Fitting a nanobody to the protease Atp23

How does a binder grip a surface rich in glycine and proline, where exposed backbone lies between scattered hydrophobic and charged side chains? This site on Atp23, a mitochondrial inner membrane protease from Schizosaccharomyces pombe, poses that problem. Every structure and binding verdict here comes from computation, not experiment.

Target sequence: MSEDPQSWSKERKNCERVKRALMSQSPVIIFLKTALDRLNCNIEAKDISCQPCDAQSTGGYIPGKGIVLCENRLYTKKMAENTIAHEMIHMFDDHRFEVDWNNLRHQACSEIRASSMSGECRWTKELRFGNIKTFRKHHQECVKRRATISVQGNPNCKSKEQAEAIVEEVFNSCFNDFRPFEKIY

Starting nanobody: EVQLVESGGGLVQPGRSLTLSCAASGFTLSNSYLGWYRQAPGKQRELVAAIDRDSTDYADSVKGRFTISRDNAKNSIYLQMNSLRPEDTALYYCAAFDLYTLFGYWGQGTQVTVSS

Backbone model:
């Protein structure tokens, strides 16, 4: 069933089409793929799968398997691009650092980096009106919120307060680590 | 409470076999991507074997020697390791990724040491 494109839902067909376009045409995705290739961590369109997910997820990274896109949650090409970039940064961290996904600080750091650099927390209207302080504040608040939610899902996390404390502890170092980028765009 | 508990590790001579087990509680393995990972001292964690419904995947270094399997009735996964080599020495972790929520769960690991 899932292998026959003719039997795919409309959402699956759209997700697969957008994924292939982004992998070949998106500058940020191509850059991240190149950075991953330099780590001998190759990812191709076949390693990114589309499937239905719950109401809270747009995608995920599964070490060794690749990236999952939530076909029922990705309403625009931009959302899919942000999701792929987010998961590629997790993949980059997993292969460049010795990430222990049971370690709340390691998880928080990768989530801070992924949320910050994927584009999902960028509110470009504030930048367009020349309000750098408001843009930076909203960007950081979005990144902290997303990282807190991610850490709360870890079985080793006992409370939201613990997640918040861990995110605050590592925020400055991880938020200012732009690898593989030289600066945030 | 979600838990993954590995067992079956130990010290074994080269050429021998071991079976690792991973028992899950607090969630159902049937809709999960399941994997065995290993980390040797000073090396990065690597995927050794994975099972996703009917599909399996193996690291090149273990193909033909290791077999992953799942027992949904016992909510457990297994790694049969045959023809063990000193380079298979590592801390072995099981992991489960819920394919619907995409949240991942990791065990604490069980040590496998292959030496004479």
């Amino acid at each position: 069933m899932s292998e026959d494109p003719q039997s795919w839902s409309k959402e699956r067909k759209n997700c697969e089409r957008v994924k292939r376009a982004l992998m070949s045409q998106s500058p940020v995705i191509i850059f991240l793929k190149t950075a991953l290739d330099r780590l001998n961590c190759n990812i191709e369109a076949k390693d990114i799968s589309c499937q239905p997910c719950d109401a809270q997820s747009t995608g995920g990274y599964i070490p060794g398997k690749g990236i999952v896109l939530c076909e029922n949650r990705l309403y625009t090409k931009k959302m899919a691009e942000n999701t792929i970039a987010h998961e590629m940064i997790h993949m980059f961290d997993d292969h460049r650092f010795e990430v222990d996904w049971n370690n709340l600080r390691h998880q928080a750091c990768s989530e801070i980096r992924a949320s910050s650099m994927s584009g999902e927390c960028r509110w470009t209207k504030e930048l367009r009106f020349g309000n750098i302080k408001t843009f930076r504040k909203h960007h950081q608040e979005c990144v902290k919120r997303r990282a807190t939610i991610s850490v709360q899902g870890n079985p080793n996390c006992k409370s939201k307060e613990q997640a918040e404390a861990i995110v605050e502890e590592v925020f400055n170092s991880c938020f200012n680590d732009f690898r593989p980028f030289e600066k945030i765009y | 409470e979600v838990q993954l508990v590995e067992s079956g590790g130990g010290l074994v001579q080269p050429g021998r076999s071991l079976t690792l087990s991973c028992a899950a509680s607090g969630f159902t393995l049937s809709n999960s991507y399941l994997g065995w990972y290993r980390q040797a001292p000073g090396k990065q964690r690597e995927l050794v074997a994975a099972i996703d419904r009917d599909s399996t995947d193996y690291a090149d270094s273990v193909k033909g020697r290791f077999t992953i399997s799942r027992d949904n009735a016992k909510n457990s996964i297994y790694l049969q390791m045959n023809s063990l080599r000193p380079e298979d020495t590592a801390l072995y972790y099981c992991a489960a990724f819920d394919l619907y929520t995409l949240f991942g769960y990791w065990g604490q690991g069980t040590q496998v040491t292959v030496s004479s």

Numbering is sequential along each chain, not by an antibody scheme. Each design modifies the best design so far, and swaps carry forward only where stated.

The binder's F103, in the CDR3 loop, rests on target G153. Is F103R likely to make the binder stickier?

Prediction: Yes, likely stickier, and the swap is kept. The arginine finds no steady partner, so contacts do not explain the gain.

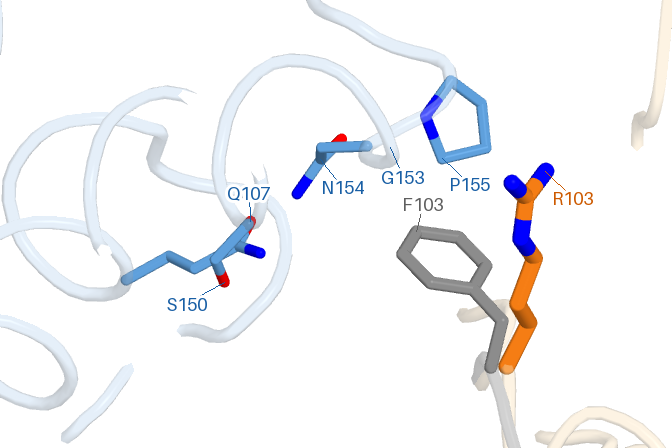
F103R near target S150 and G153, with the old side chain gray, the new one orange and target residues blue. Each close-up shows one of several predicted models, with close polar atoms joined by dashes; a bond that most other predictions lack is treated as absent in the text.

In CDR1, Y33 lies against target I62 and K65, while CDR3's L102 covers target C53, G59 and V68. How does Y33W+L102A change affinity?

Prediction: It probably lowers it sharply. No reliable bound arrangement emerges, leaving no contacts to interpret.

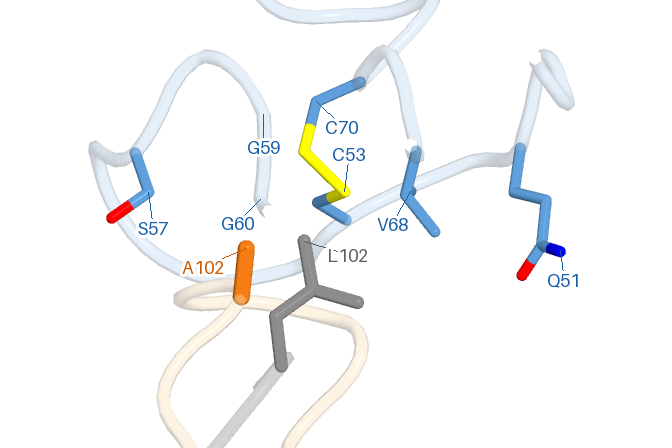
L102A beside target C53, G59 and V68.

With those same contacts at stake, would Y33W+L102I hurt binding?

Prediction: No, likely no real effect. Tryptophan keeps the tyrosine's partners, and isoleucine meets target C53, S57, G60 and V68. Only position 102 differs from the previous design, suggesting that this version of the loop needs hydrophobic bulk there.

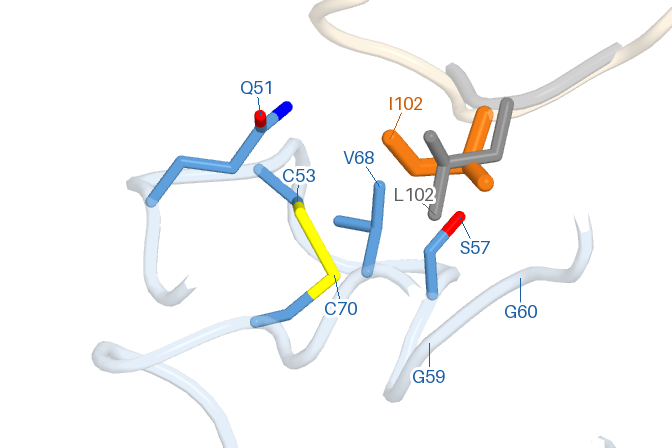
L102I among target C53, S57, G60 and V68.

The binder's Y33 and CDR3 residue F97 share target I62, and F97 also touches target P63. Would Y33F+F97M bind more weakly than the best design so far, or more strongly?

Prediction: Much more weakly, most likely. F33 retains its neighbors, but M97 loses target P63 and the binder shifts. Either the missing hydroxyl or the missing ring could be responsible.

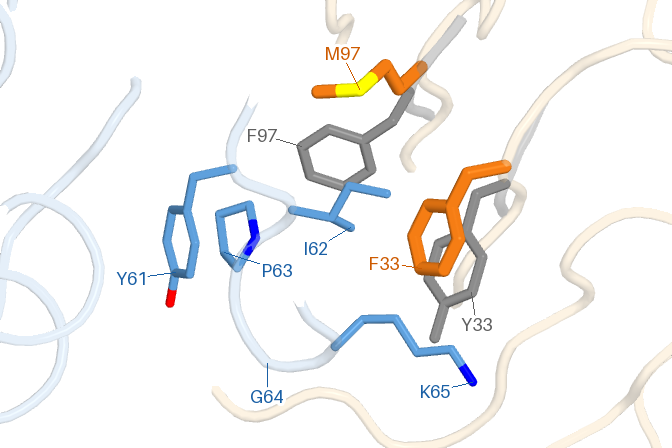
Y33F+F97M around target I62, P63 and K65.

CDR3's T101 leans on target D54 and hydrogen-bonds through its backbone to target S57. Is the T101S variant a stronger binder?

Prediction: No, it is expected to be weaker. Serine keeps the backbone bond but loses the packing, which threonine's extra methyl probably supports.

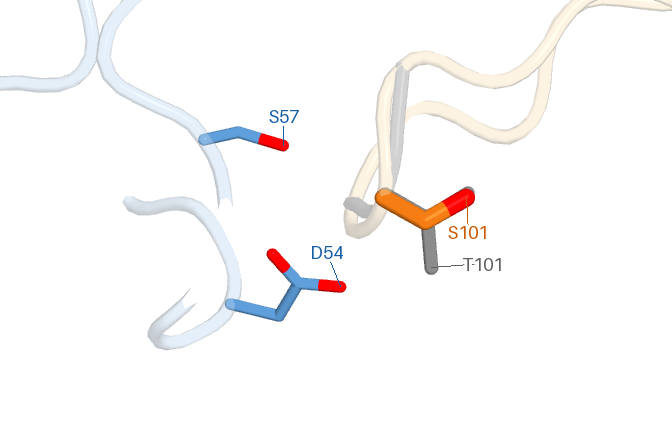
T101S next to target D54 and S57.

CDR1's L29 has no steady partner. In CDR3, the backbone of L99 bonds to target Q51, while Y100 covers target C53 and D54 and pairs backbones with the latter. Is L29V+L99Y+Y100D likely to make the binder stickier?

Prediction: No, likely far less sticky. The binder cannot be placed with confidence. Aspartate might repel target D54, but no swap is tested alone.

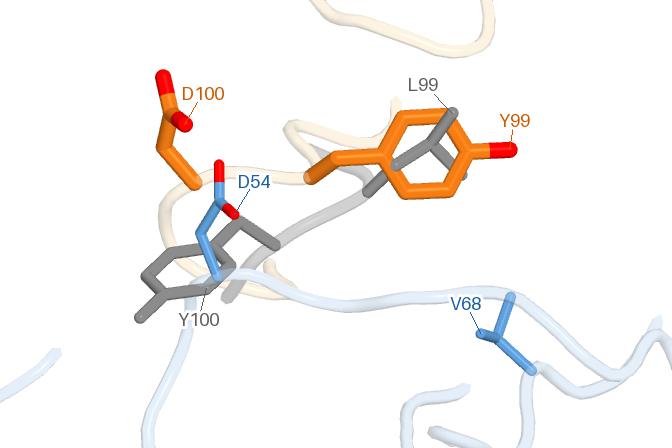
Y100D and L99Y near target D54 and V68, with the old binder overlaid on the new pose.

The binder's L99, Y100 and L102 together engage target Q51, C53, D54, G59 and V68. How does L99F+Y100S+L102A change affinity?

Prediction: It probably lowers it greatly. F99 reaches target Q51 and V68, and S100 pairs backbones with target D54 and A55, but A102 only grazes the surface. Shrinking two nearby side chains may remove too much packing from this loop.

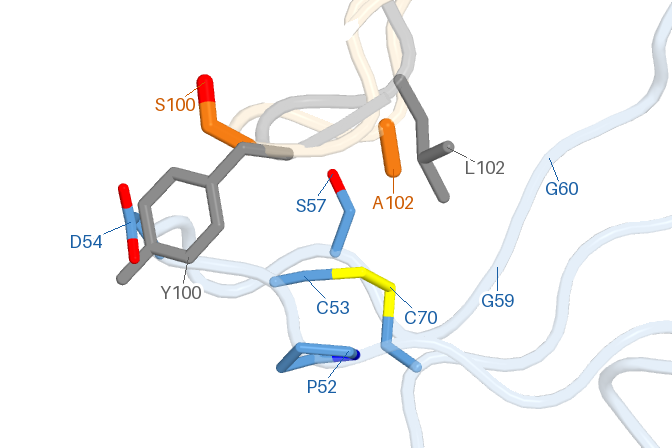
L102A and Y100S by target C53, D54 and G59.

CDR1's N31 makes no lasting contact, CDR2's D52 brushes target K65, and Y100 sits on target C53 and D54. Would N31T+D52L+Y100K hurt binding?

Prediction: Yes, it is predicted to hurt badly. T31 and L52 find no steady partners. K100 bonds to target backbone but leaves C53, and binder residues 99 and 101 lose their hydrogen bonds, suggesting a poorly seated loop.

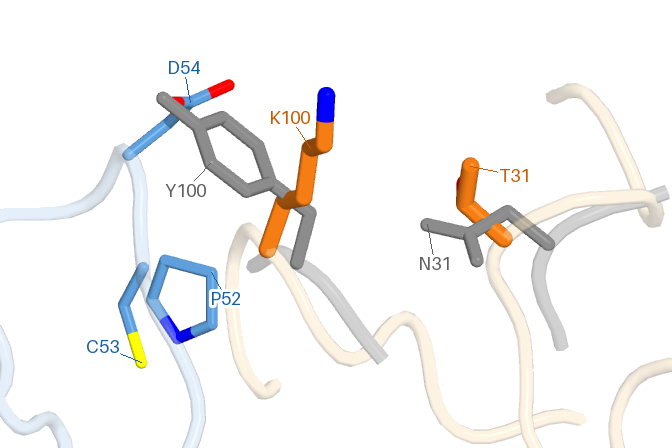
Y100K and N31T with target P52, C53 and D54.

The binder's L99 bonds to target Q51, and CDR3's Y105 lies on target P155. Would L99F+Y105S bind more weakly or more strongly?

Prediction: Far more weakly, most likely, with no trustworthy pose. Aromatic rings pack well on proline, so losing the tyrosine is a plausible but unproven cause.

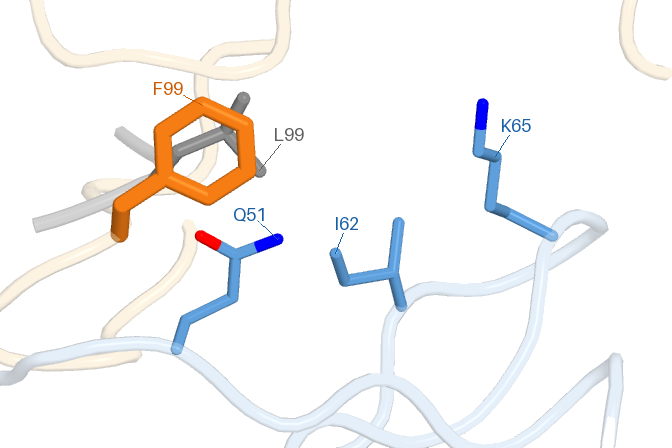
L99F with target Q51, I62 and K65.

The binder's Y33 touches target I62 and K65, Y100 covers target C53 and D54, and CDR3's G104 has no steady contact. Is Y33W+Y100S+G104M a stronger binder than the best design so far?

Prediction: Yes, slightly stronger as modelled, and all three swaps are kept. W33 holds the same partners, S100 skims target D54 and A55, and M104 settles on target I62 and P63. The binder's F97 trades target P63 for G60 and V68. New hydrophobic packing may offset the lost ring at 100.

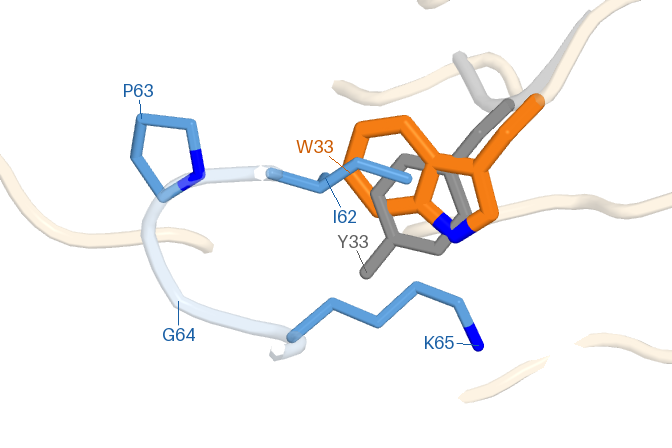
Y33W beside target I62 and K65.

The binder's F97 now spans target G60, I62 and V68. Is F97M likely to make the binder stickier?

Prediction: No, likely less sticky. Methionine keeps target G60 and I62 but misses V68. A broad, rigid ring probably covers these strands better than a flexible chain.

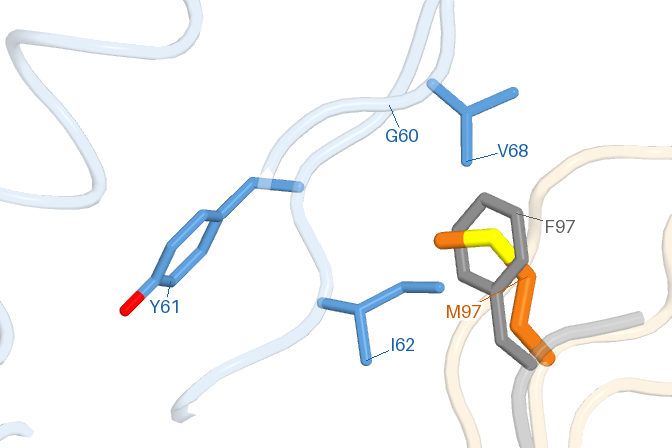
F97M over target G60, I62 and V68.

The binder's D52 is now unpaired, R103 bonds to the backbone of target S150 and touches G153, and M104 covers target I62 and P63. How does D52E+R103F+M104L change affinity?

Prediction: It probably leaves it unchanged. E52 forms a salt bridge with target K65, F103 lies on target G153 and N154, and L104 retains only target P63. Gains and losses may cancel.

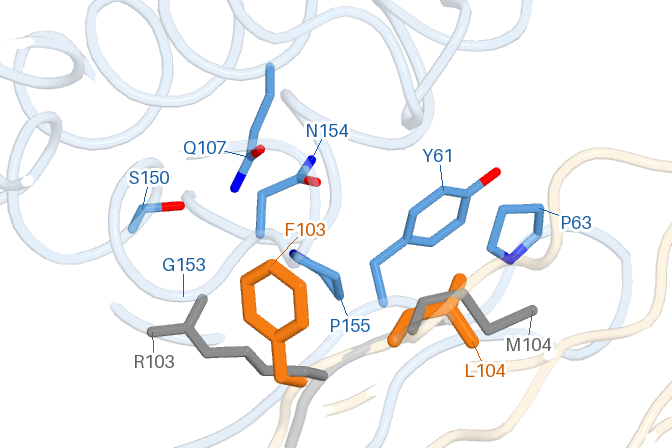
R103F and M104L near target P63, G153 and N154.

The binder's L99 rests on target Q51, while L102 contacts target C53, A55, S57, G59 and C70. Would L99Y+L102A hurt binding?

Prediction: No, it should actually help, and both swaps are kept. Y99 spans target Q51 and V68, while A102 makes only glancing contact. The binder's R53 gains a hydrogen bond to target Q51, and S100 pairs backbones with target A55. Both swaps appeared in earlier losing designs, so context seems to matter: with Y99 and M104 supplying packing, bulk at 102 may be dispensable.

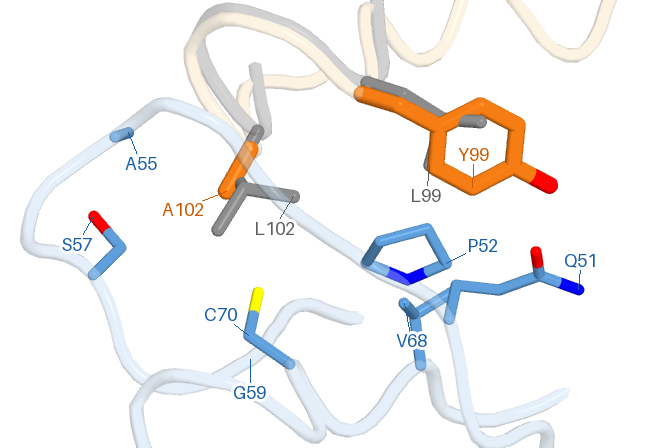
L99Y+L102A around target Q51, A55, G59 and V68.

The binder's F97 covers target G60, I62 and V68, S100 bonds to target A55, and R103 bonds to the backbone of target I149 and S150. Would F97M+S100H+R103I bind more weakly or more strongly?

Prediction: Much more weakly, most likely. M97 keeps the ring's partners and H100 adds bonds to target D54, but I103 loses hold of the target helix. That loss may compound the cost seen with F97M alone.

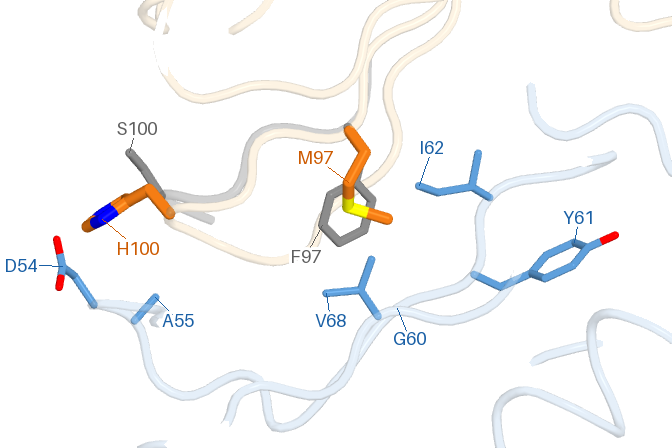
F97M and S100H with target D54, A55, I62 and V68.

The binder's Y99 lies on target Q51 and V68, R103 holds the target helix, and M104 covers target I62 and P63. Is Y99H+R103S+M104I a stronger binder?

Prediction: No, it is expected to be far weaker. H99 hydrogen-bonds to target Q51 but leaves V68, S103 has no steady partner, and I104 keeps only target I62. Packing on target P155 also disappears. The new hydrogen bonds apparently cannot repay these losses.

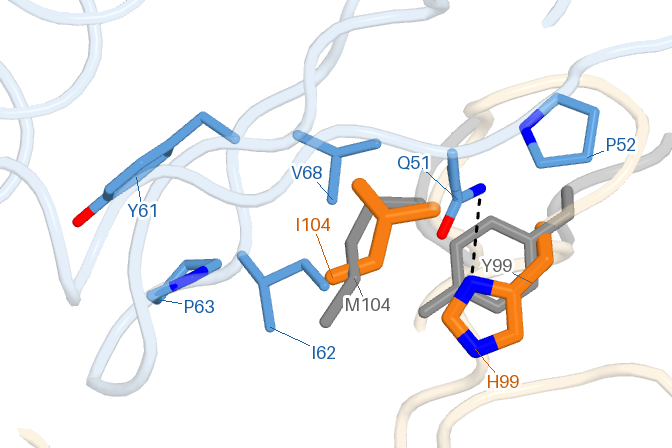
Y99H and M104I near target Q51, I62, P63 and V68.

The best design overall carries Y33W+L99Y+Y100S+L102A+F103R+G104M and is predicted to bind far better than the start, with a confidently modelled interface.

Final sequence: EVQLVESGGGLVQPGRSLTLSCAASGFTLSNSWLGWYRQAPGKQRELVAAIDRDSTDYADSVKGRFTISRDNAKNSIYLQMNSLRPEDTALYYCAAFDYSTARMYWGQGTQVTVSS

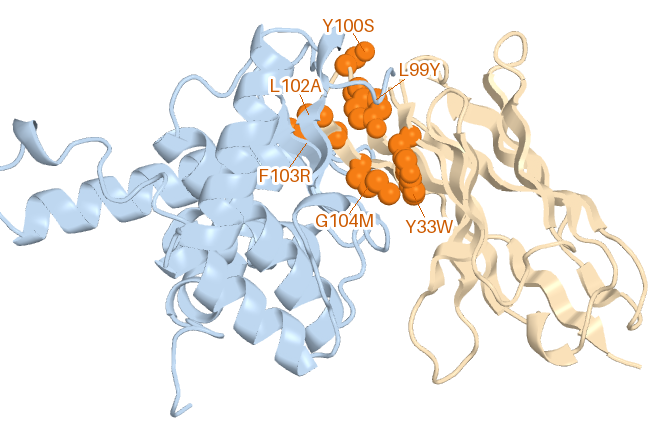
The whole final complex, with the target pale blue, the binder pale orange and side chains changed from the start as orange spheres.

The predictions favor a binder that covers target I62, P63 and V68 with large, mostly hydrophobic side chains: phenylalanine at 97, tyrosine at 99, methionine at 104, and tyrosine or tryptophan at 33. Support is most direct at 97, since the others changed only in combination. Arginine is favored at 103, where it can bond to helix backbone, although phenylalanine is tolerated alongside other swaps. Around this core, the binder's Y105 covers target P155, and its framework residues Y37 and W106 hold target P63.

The predictions disfavor methionine at 97 and serine in place of threonine at 101. More tentatively, they warn against charge at 100, serine or isoleucine at 103, and losing the ring at 105. Position 102 appears to need leucine or isoleucine unless the surrounding loop supplies other packing, so a small side chain there should be judged together with its neighbors.